A tryptophan follows a pair of glycines in a loop of this target, a T9SS type A sorting domain-containing protein from the Bacteroidota/Chlorobiota group. That loop, a neighboring hydrophobic patch and several acidic residues form the site for an 87-residue minibinder. The structures and binding effects described here are all computed, so treat them as plausible guesses rather than measurements.

The target sequence: MKKILVIVCFSFCSYSFGQEFSFELFFEDSEGNQDSIVLGYDQNATDDIDSAFGEDNIISVPYNSGLDVRVTDEQKALTNFPNPIPATYHTKTQIIQKNCPTSFSVLAIDIVTENWPVTITWNSTLFNDICRNGSVFTSINPGGWWDTGSPSEFECGFYRVILLNENQTVFCDNTDYPEFPTNDNYSYLTDDNKAVSVFWFTFGNEDILLNIEDHVLSNVKAYPNPTDDKLWFDINKTDLESDKVELMDINGKGVKIKLNDDNSISIENLENGIYFLKLKFKNGSVLLKKIIKN

The starting binder: GYRIKLSLSNQARYIGFQILLVRLKKSPDKEQALRKAAERAERILDGLRRDGKSPEDVEFVKRKLIRQARHAARKHPDLVREIFADV

The predicted pose of the binder on its target:
Amino acid sequence: MKKILVIVCFSFCSYSFGQEFSFELFFEDSEGNQDSIVLGYDQNATDDIDSAFGEDNIISVPYNSGLDVRVTDEQKALTNFPNPIPATYHTKTQIIQKNCPTSFSVLAIDIVTENWPVTITWNSTLFNDICRNGSVFTSINPGGWWDTGSPSEFECGFYRVILLNENQTVFCDNTDYPEFPTNDNYSYLTDDNKAVSVFWFTFGNEDILLNIEDHVLSNVKAYPNPTDDKLWFDINKTDLESDKVELMDINGKGVKIKLNDDNSISIENLENGIYFLKLKFKNGSVLLKKIIKN
Amino acid sequence: GYRIKLSLSNQARYIGFQILLVRLKKSPDKEQALRKAAERAERILDGLRRDGKSPEDVEFVKRKLIRQARHAARKHPDLVREIFADV
Repeated sequence: MKKILVIVCFSFCSYSFGQEFSFELFFEDSEGNQDSIVLGYDQNATDDIDSAFGEDNIISVPYNSGLDVRVTDEQKALTNFPNPIPATYHTKTQIIQKNCPTSFSVLAIDIVTENWPVTITWNSTLFNDICRNGSVFTSINPGGWWDTGSPSEFECGFYRVILLNENQTVFCDNTDYPEFPTNDNYSYLTDDNKAVSVFWFTFGNEDILLNIEDHVLSNVKAYPNPTDDKLWFDINKTDLESDKVELMDINGKGVKIKLNDDNSISIENLENGIYFLKLKFKNGSVLLKKIIKN
Repeated sequence: GYRIKLSLSNQARYIGFQILLVRLKKSPDKEQALRKAAERAERILDGLRRDGKSPEDVEFVKRKLIRQARHAARKHPDLVREIFADV
């Protein structure tokens, strides 16, 4: 009973700040110390701390003695190694700017503990939604490569990237970081000699991440939008992989609808709401468009 | 500092490349999966060229991507060698 109430409170607390999406990432070290952070997105959010989304800058707060996990902007600050430029904020809640499904955003996550490995846990069912079904936790710096070291394998999941919709827990062993070519770039010491290990999180759509160049072809127009009946496409029908298009709701539940001879689809029988249209082209390109049915 | 700093678009391409490599383990068609990864690697390199990176920097990233593919597909070294030959 108490666990069920706590889960509901977390969901409602996250939702009470008005963001499009948020979730909690739970951490436990090898001594049983626990911490958590809230990550999310909203198309109207900023890259800075915004109290409207429940974000507080805690950069001046001392680290907890056991386990401390924070979201930072330090990827922007890590321009000079081995003397990293300090982050401008630390926070326990970060709601980043993201436009579903097309935008891609990166969050830096600092883990401060002496008690490795750390177990990380989340609700994987939240990540079947089309806006975030390519979201990952990673030990790989998406920002690039530093001047030092050579790449090596790493034990935070298999292949350094963990898809949140395919996993619900992972453990990370910091001892594998020293073998990365950028190991000194993934960790640093604070002035009081606390070791900070840096990880990354991204919100993303899998189809876009796997086909990002192909979405540049989205000069294709779909009209009218919003619509209550039919949707027309300015396309050459013979360029499509199939005479059926996929229309998905916000949960990723899809239907396949046959394209009419006049390059239209009929959606009058769908419930009002937001849908995502997916067109696959013979050349491997994918168009993904937000459609409003009213 | 960064030797090679990726644009946001290239960061997305790079994560997509890593997802393709993770998915290789479960792919019923390893050759097709590796060809998709090689195509993505080419797009990352083209992105670097469009961003004005030097040929030396492009070659550095190319070597890193190929090494990551070799590791992910270490049970199929001949396929990696063949498919990534022209990357």

The binder's N-terminal loop runs along the target's W145 loop, helix 1 crosses the hydrophobic patch, and helices 2 and 3 add contacts on either side. Each variant is compared with the template, the best design so far, and its mutations carry forward only if it becomes the new template.

## Position 1

What does G1L do at the tip of the binder, where glycine only grazes the target's D147? Predicted affinity is about the same. The leucine rests against target D147 and T148, but the pose shifts and binder R13 and R43 lose their salt bridges, which may cancel any gain.

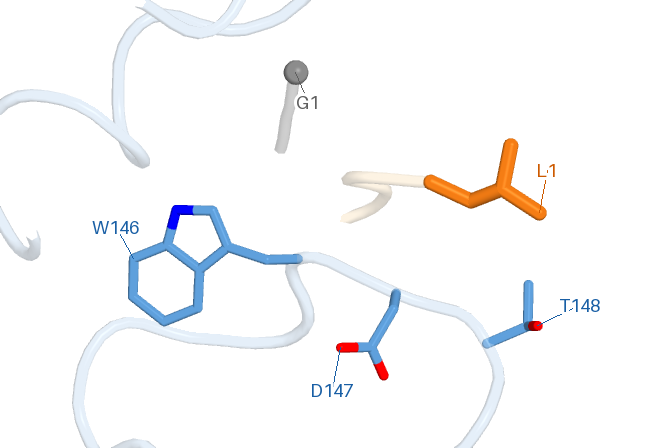
G1L (old binder overlaid on the new pose) is shown near target W146, D147 and T148, with the old residue gray, the new one orange and the target's residues blue. Dashes in these pictures mark polar contacts in a single prediction; the text counts only contacts that most of the models share.

## Positions 5 and 25

How do K5E and K25Q fare together? Binder K5, in the loop, brushes target G143, while K25 in helix 1 has no lasting contact. The predicted effect is neutral. E5 reaches target L78 and T79, and Q25 remains uninvolved, but binder I4 loses its backbone hydrogen bond to target W145. This looks like an even trade.

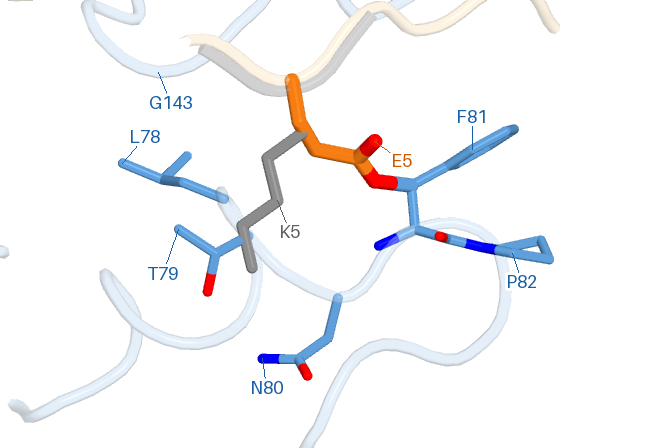
K5E is shown with target L78, T79, N80 and G143.

## Positions 2 and 40

What happens with Y2R and R40Q? Binder Y2 lightly touches target W145 and W146. R40, in helix 2, lies against target L210 and hydrogen-bonds to the backbone of L209 and L210. Predicted affinity hardly moves. R2 now meets target D147, and Q40 keeps the L210 contact and the bond to L209. Glutamine also donates hydrogen bonds, so it can probably cover much of arginine's job.

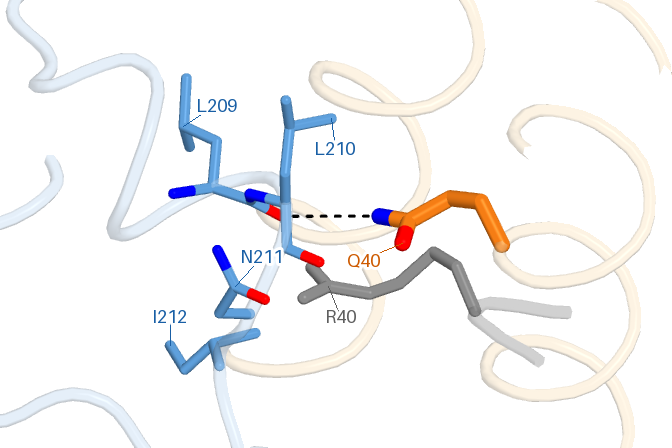
R40Q is shown with target L209, L210, N211 and I212.

## Position 14

Does Y14F matter in helix 1, where the binder's tyrosine sits against target I140 and W145? Predicted binding is essentially unchanged. Phenylalanine keeps both contacts and adds target P142, suggesting that the hydroxyl contributes little here.

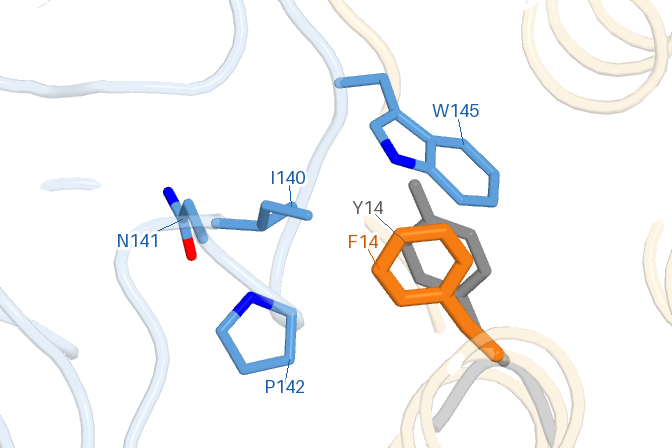
Y14F is shown with target I140, N141, P142 and W145.

## Position 64

What about K64Y in helix 3, replacing a lysine that leans on target W145? Predicted affinity stays level. The tyrosine contacts target P151 instead, and the backbone bond from binder I4 to W145 disappears. The ring seems to relocate a contact without improving the fit.

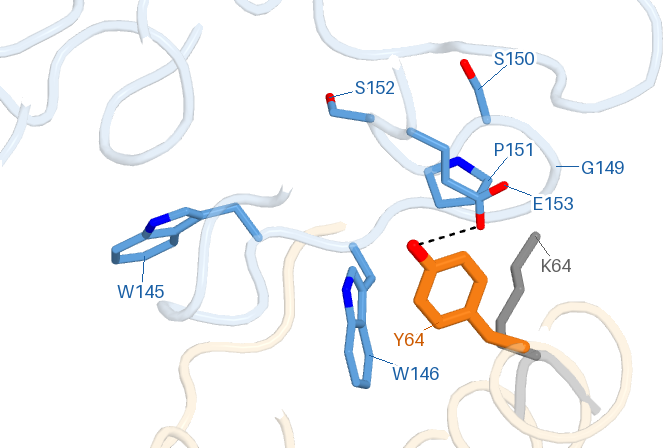
K64Y is shown with target W145, W146 and P151.

## Position 12

What comes of A12G, which removes a helix 1 methyl group that touches target F104? Predicted affinity rises, and this variant becomes the template. G12 only skims target F104, L209 and I212. Meanwhile, binder Q11 gains contact with F104, Y2 settles on target W145, and R13 switches its salt bridge from target E213 to D214.

Glycine usually destabilizes a helix, so the gain is a surprise. Removing the methyl may let the helix seat better, though the contacts do not establish that.

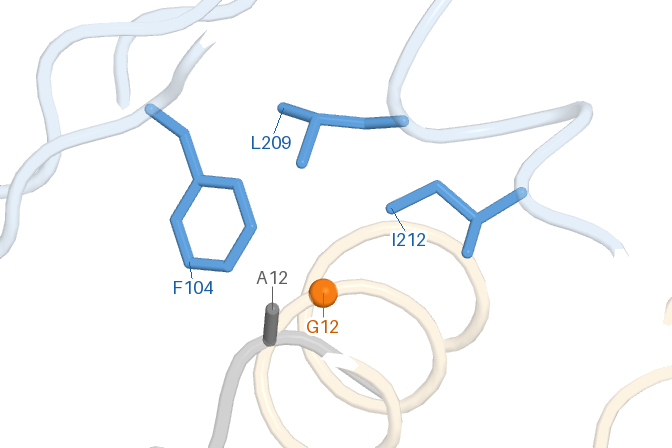
A12G is shown with target F104, L209 and I212.

## Positions 19 and 43

How does the interface respond to I19W with R43Y? Binder I19, in helix 1, nestles among target G134, V136, L163, E206, L209 and L210. R43, in helix 2, forms a salt bridge with target E213. Predicted affinity falls sharply.

W19 retains L163, E206 and L210 but loses the rest, and Y43 gives up the salt bridge. Binder R13 and R50 also lose their bridges to target D214. Tryptophan may be too bulky for this pocket, but the lost charge pairs could matter as much.

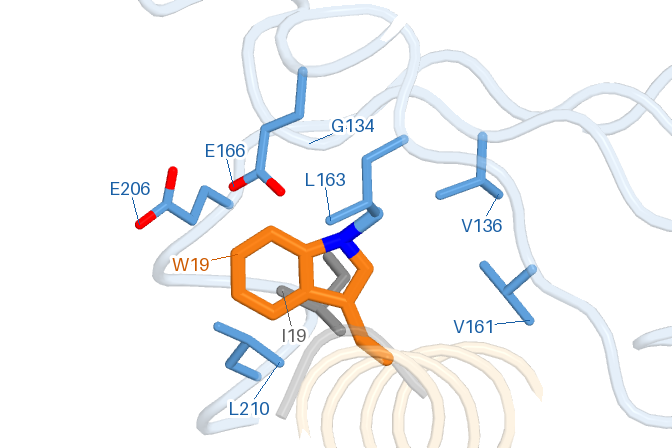
I19W is shown with target G134, V136, L163, E206 and L210.

## Position 3

What follows from R3K? This binder loop arginine touches target W146 and makes a backbone hydrogen bond with W145. There is no clear change in predicted affinity. K3 lies against both tryptophans and the pose shifts, with binder Y2 and I4 forming new backbone bonds to target T148 and W146. The loop appears to have more than one comparable way to pair with the target.

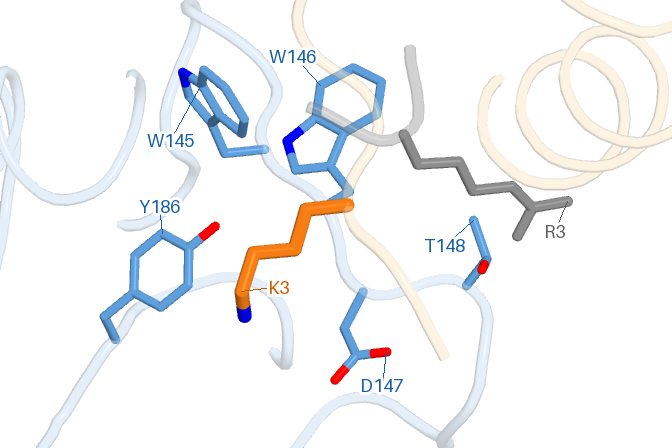
R3K is shown with target W145, W146, D147 and T148.

## Positions 19 and 23

Where do I19V and R23M lead? Binder I19 occupies the pocket around target V136, L163 and L210, and R23, a helical turn away, forms salt bridges with target E166 and E206. The predicted effect is strongly negative.

V19 holds on to only L163 and L210, and uncharged M23 scarcely reaches E206. An underfilled pocket and missing salt bridges are both plausible causes, and this pair cannot separate them.

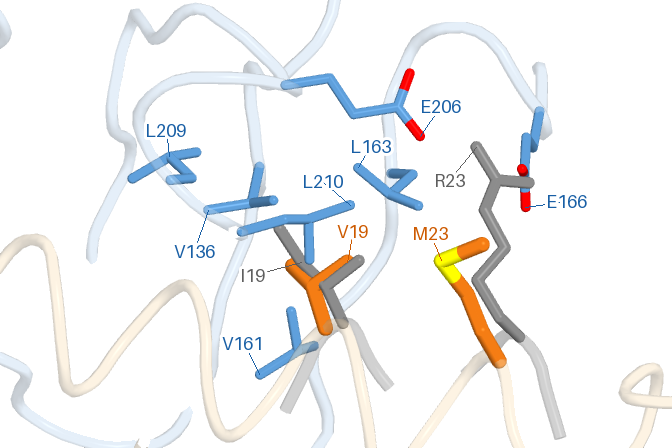
I19V and R23M are shown with target V136, L163, E166, E206, L209 and L210.

## Positions 6 and 36

What do L6K and K36M do? Binder L6 lies along target G143, G144 and W145, with a backbone hydrogen bond to G143. K36, in helix 2, makes no stable contact. The pair is predicted to weaken binding greatly.

The pose shifts, K6 ends up faintly touching target Q97 and S103, and binder residues 2 to 4 lose contacts with the tryptophans. M36 still has no partner. The likelier cause is a charge replacing a leucine that anchors the loop, although L6K is not tested alone.

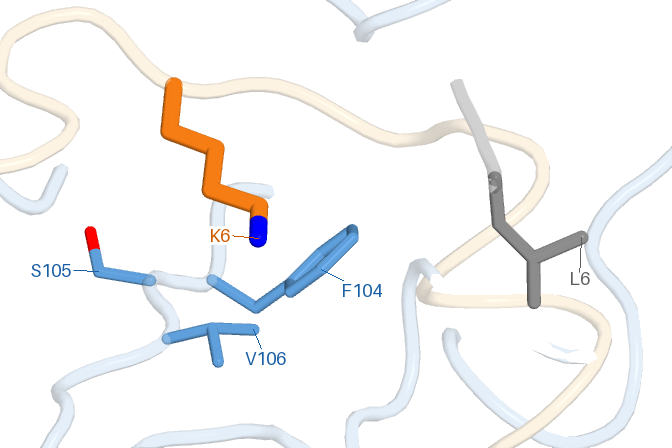
L6K (old binder overlaid on the new pose) is shown with target F104, S105 and V106.

## Histidine at position 13

How does R13H compare, given that this helix 1 arginine rests on target I212 and forms a salt bridge with D214? Predicted affinity is much the same. Histidine keeps the I212 contact and hydrogen-bonds to D214, so a polar link can apparently stand in for the salt bridge.

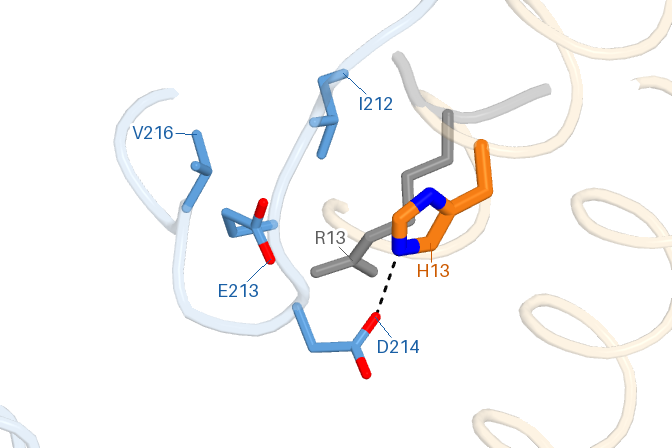
R13H is shown with target I212, E213 and D214.

## Threonine at position 13

And R13T, replacing the same arginine beside target I212 and D214? Predicted affinity is lower. Threonine makes only glancing contact with I212 and none with D214. It is probably too short to span the gap that arginine and histidine can cross.

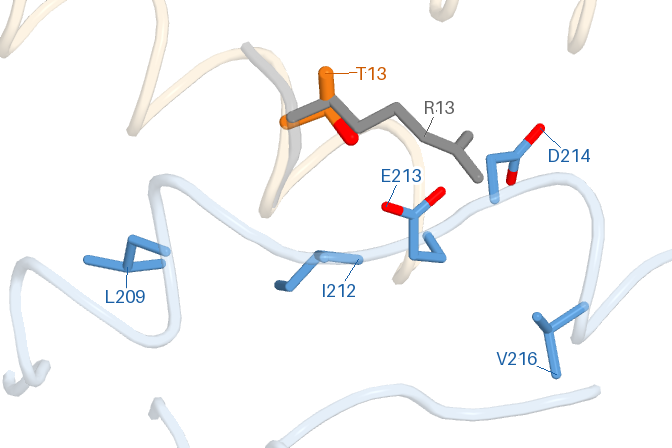
R13T is shown with target L209, I212, E213 and D214.

## Positions 4 and 8

What is the effect of I4V with L8R? Binder I4 touches target W145 and pairs with its backbone, while L8, early in helix 1, contacts target F104. The combination is predicted to strengthen binding and becomes the template, keeping A12G.

V4 preserves the backbone bond but drops the side-chain contact. R8 still lies against F104, and binder R40 regains contact with target L210. Arginine can lay its long side chain on an aromatic ring while its charge stays solvated, which may suit this spot. The contacts do not clearly explain the gain, however, and neither mutation can claim it alone.

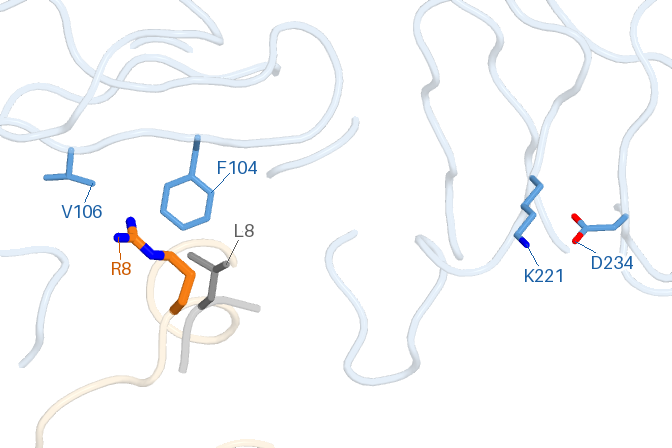
L8R is shown with target F104, V106, K221 and D234.

## Positions 5 and 13

How does the updated template take K5L with R13H? Binder K5 grazes target T79 and G143, and R13 still engages target I212 and D214. Predicted affinity falls.

L5 finds only loose contacts. H13 keeps I212 but this time makes no bond to D214, and binder R50 loses its salt bridge there too. Leaving D214 without these partners would fit the threonine result. Since R13H alone was neutral on the earlier template, K5L or the changed background may contribute.

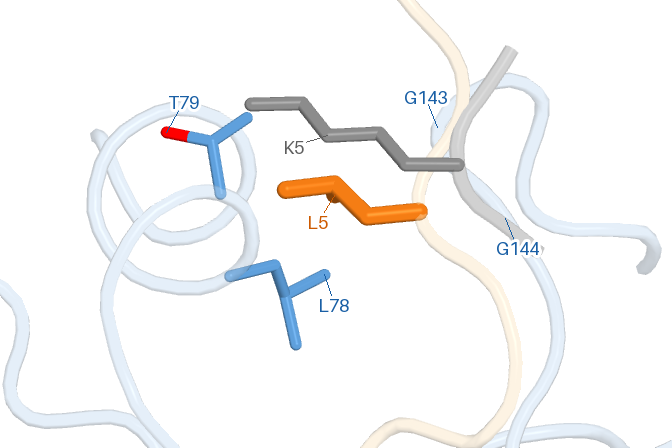
K5L is shown with target L78, T79, G143 and G144.

## Positions 14 and 64

What happens when Y14I joins K64V? Binder Y14 spans target I140, P142 and W145, and K64 also touches W145. The predicted effect is negative.

Both new residues contact W145, but I14 no longer reaches I140 or P142. The pose shifts, and binder G1 and Y2 lose contacts with the target loop. Because phenylalanine was tolerated at 14, losing the ring is a plausible cause, though K64V may share the blame.

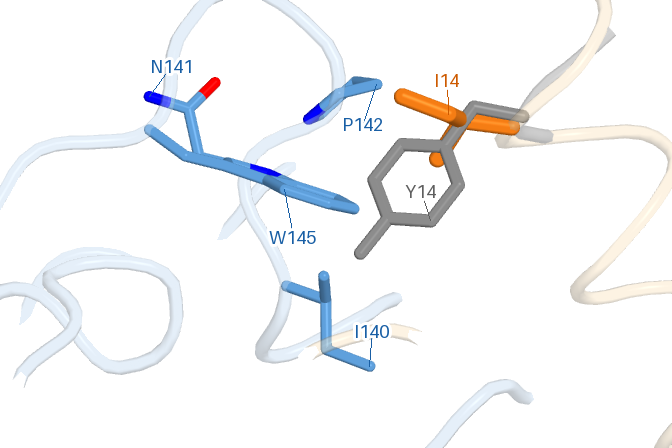
Y14I is shown with target I140, N141, P142 and W145.

## The resulting design

The best design carries I4V, L8R and A12G. Its predicted affinity is higher than the starting binder's, and its interface is modelled with confidence.

Its sequence: GYRVKLSRSNQGRYIGFQILLVRLKKSPDKEQALRKAAERAERILDGLRRDGKSPEDVEFVKRKLIRQARHAARKHPDLVREIFADV

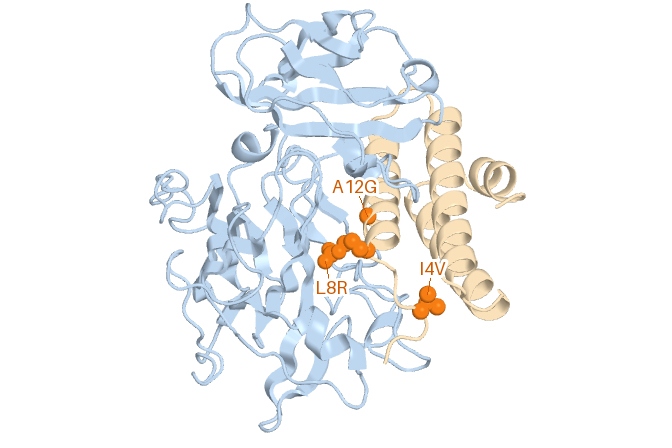
The final complex is shown with the target pale blue, the binder pale orange and the side chains that differ from the start as orange spheres.

## What this target wants

Around target W145, the predictions favor a binder loop that pairs backbone to backbone, with leucine at 6 and an aromatic ring at 14. Binder F60, V61 and K64 also rest on that tryptophan. Near target F104, they favor glycine over alanine at 12, and arginine at 8 when combined with valine at 4.

The hydrophobic patch appears to suit isoleucine at binder position 19, flanked by I15 and L20. At the acidic edges, the predictions favor keeping R23 beside target E166 and E206, and a side chain at 13 that can reach and bond to D214.

The changes to avoid are threonine at 13 and, on the less certain evidence of paired mutations, a charge at 6, loss of the ring at 14, a larger or smaller residue at 19, and removal of the arginines at 23 or 43.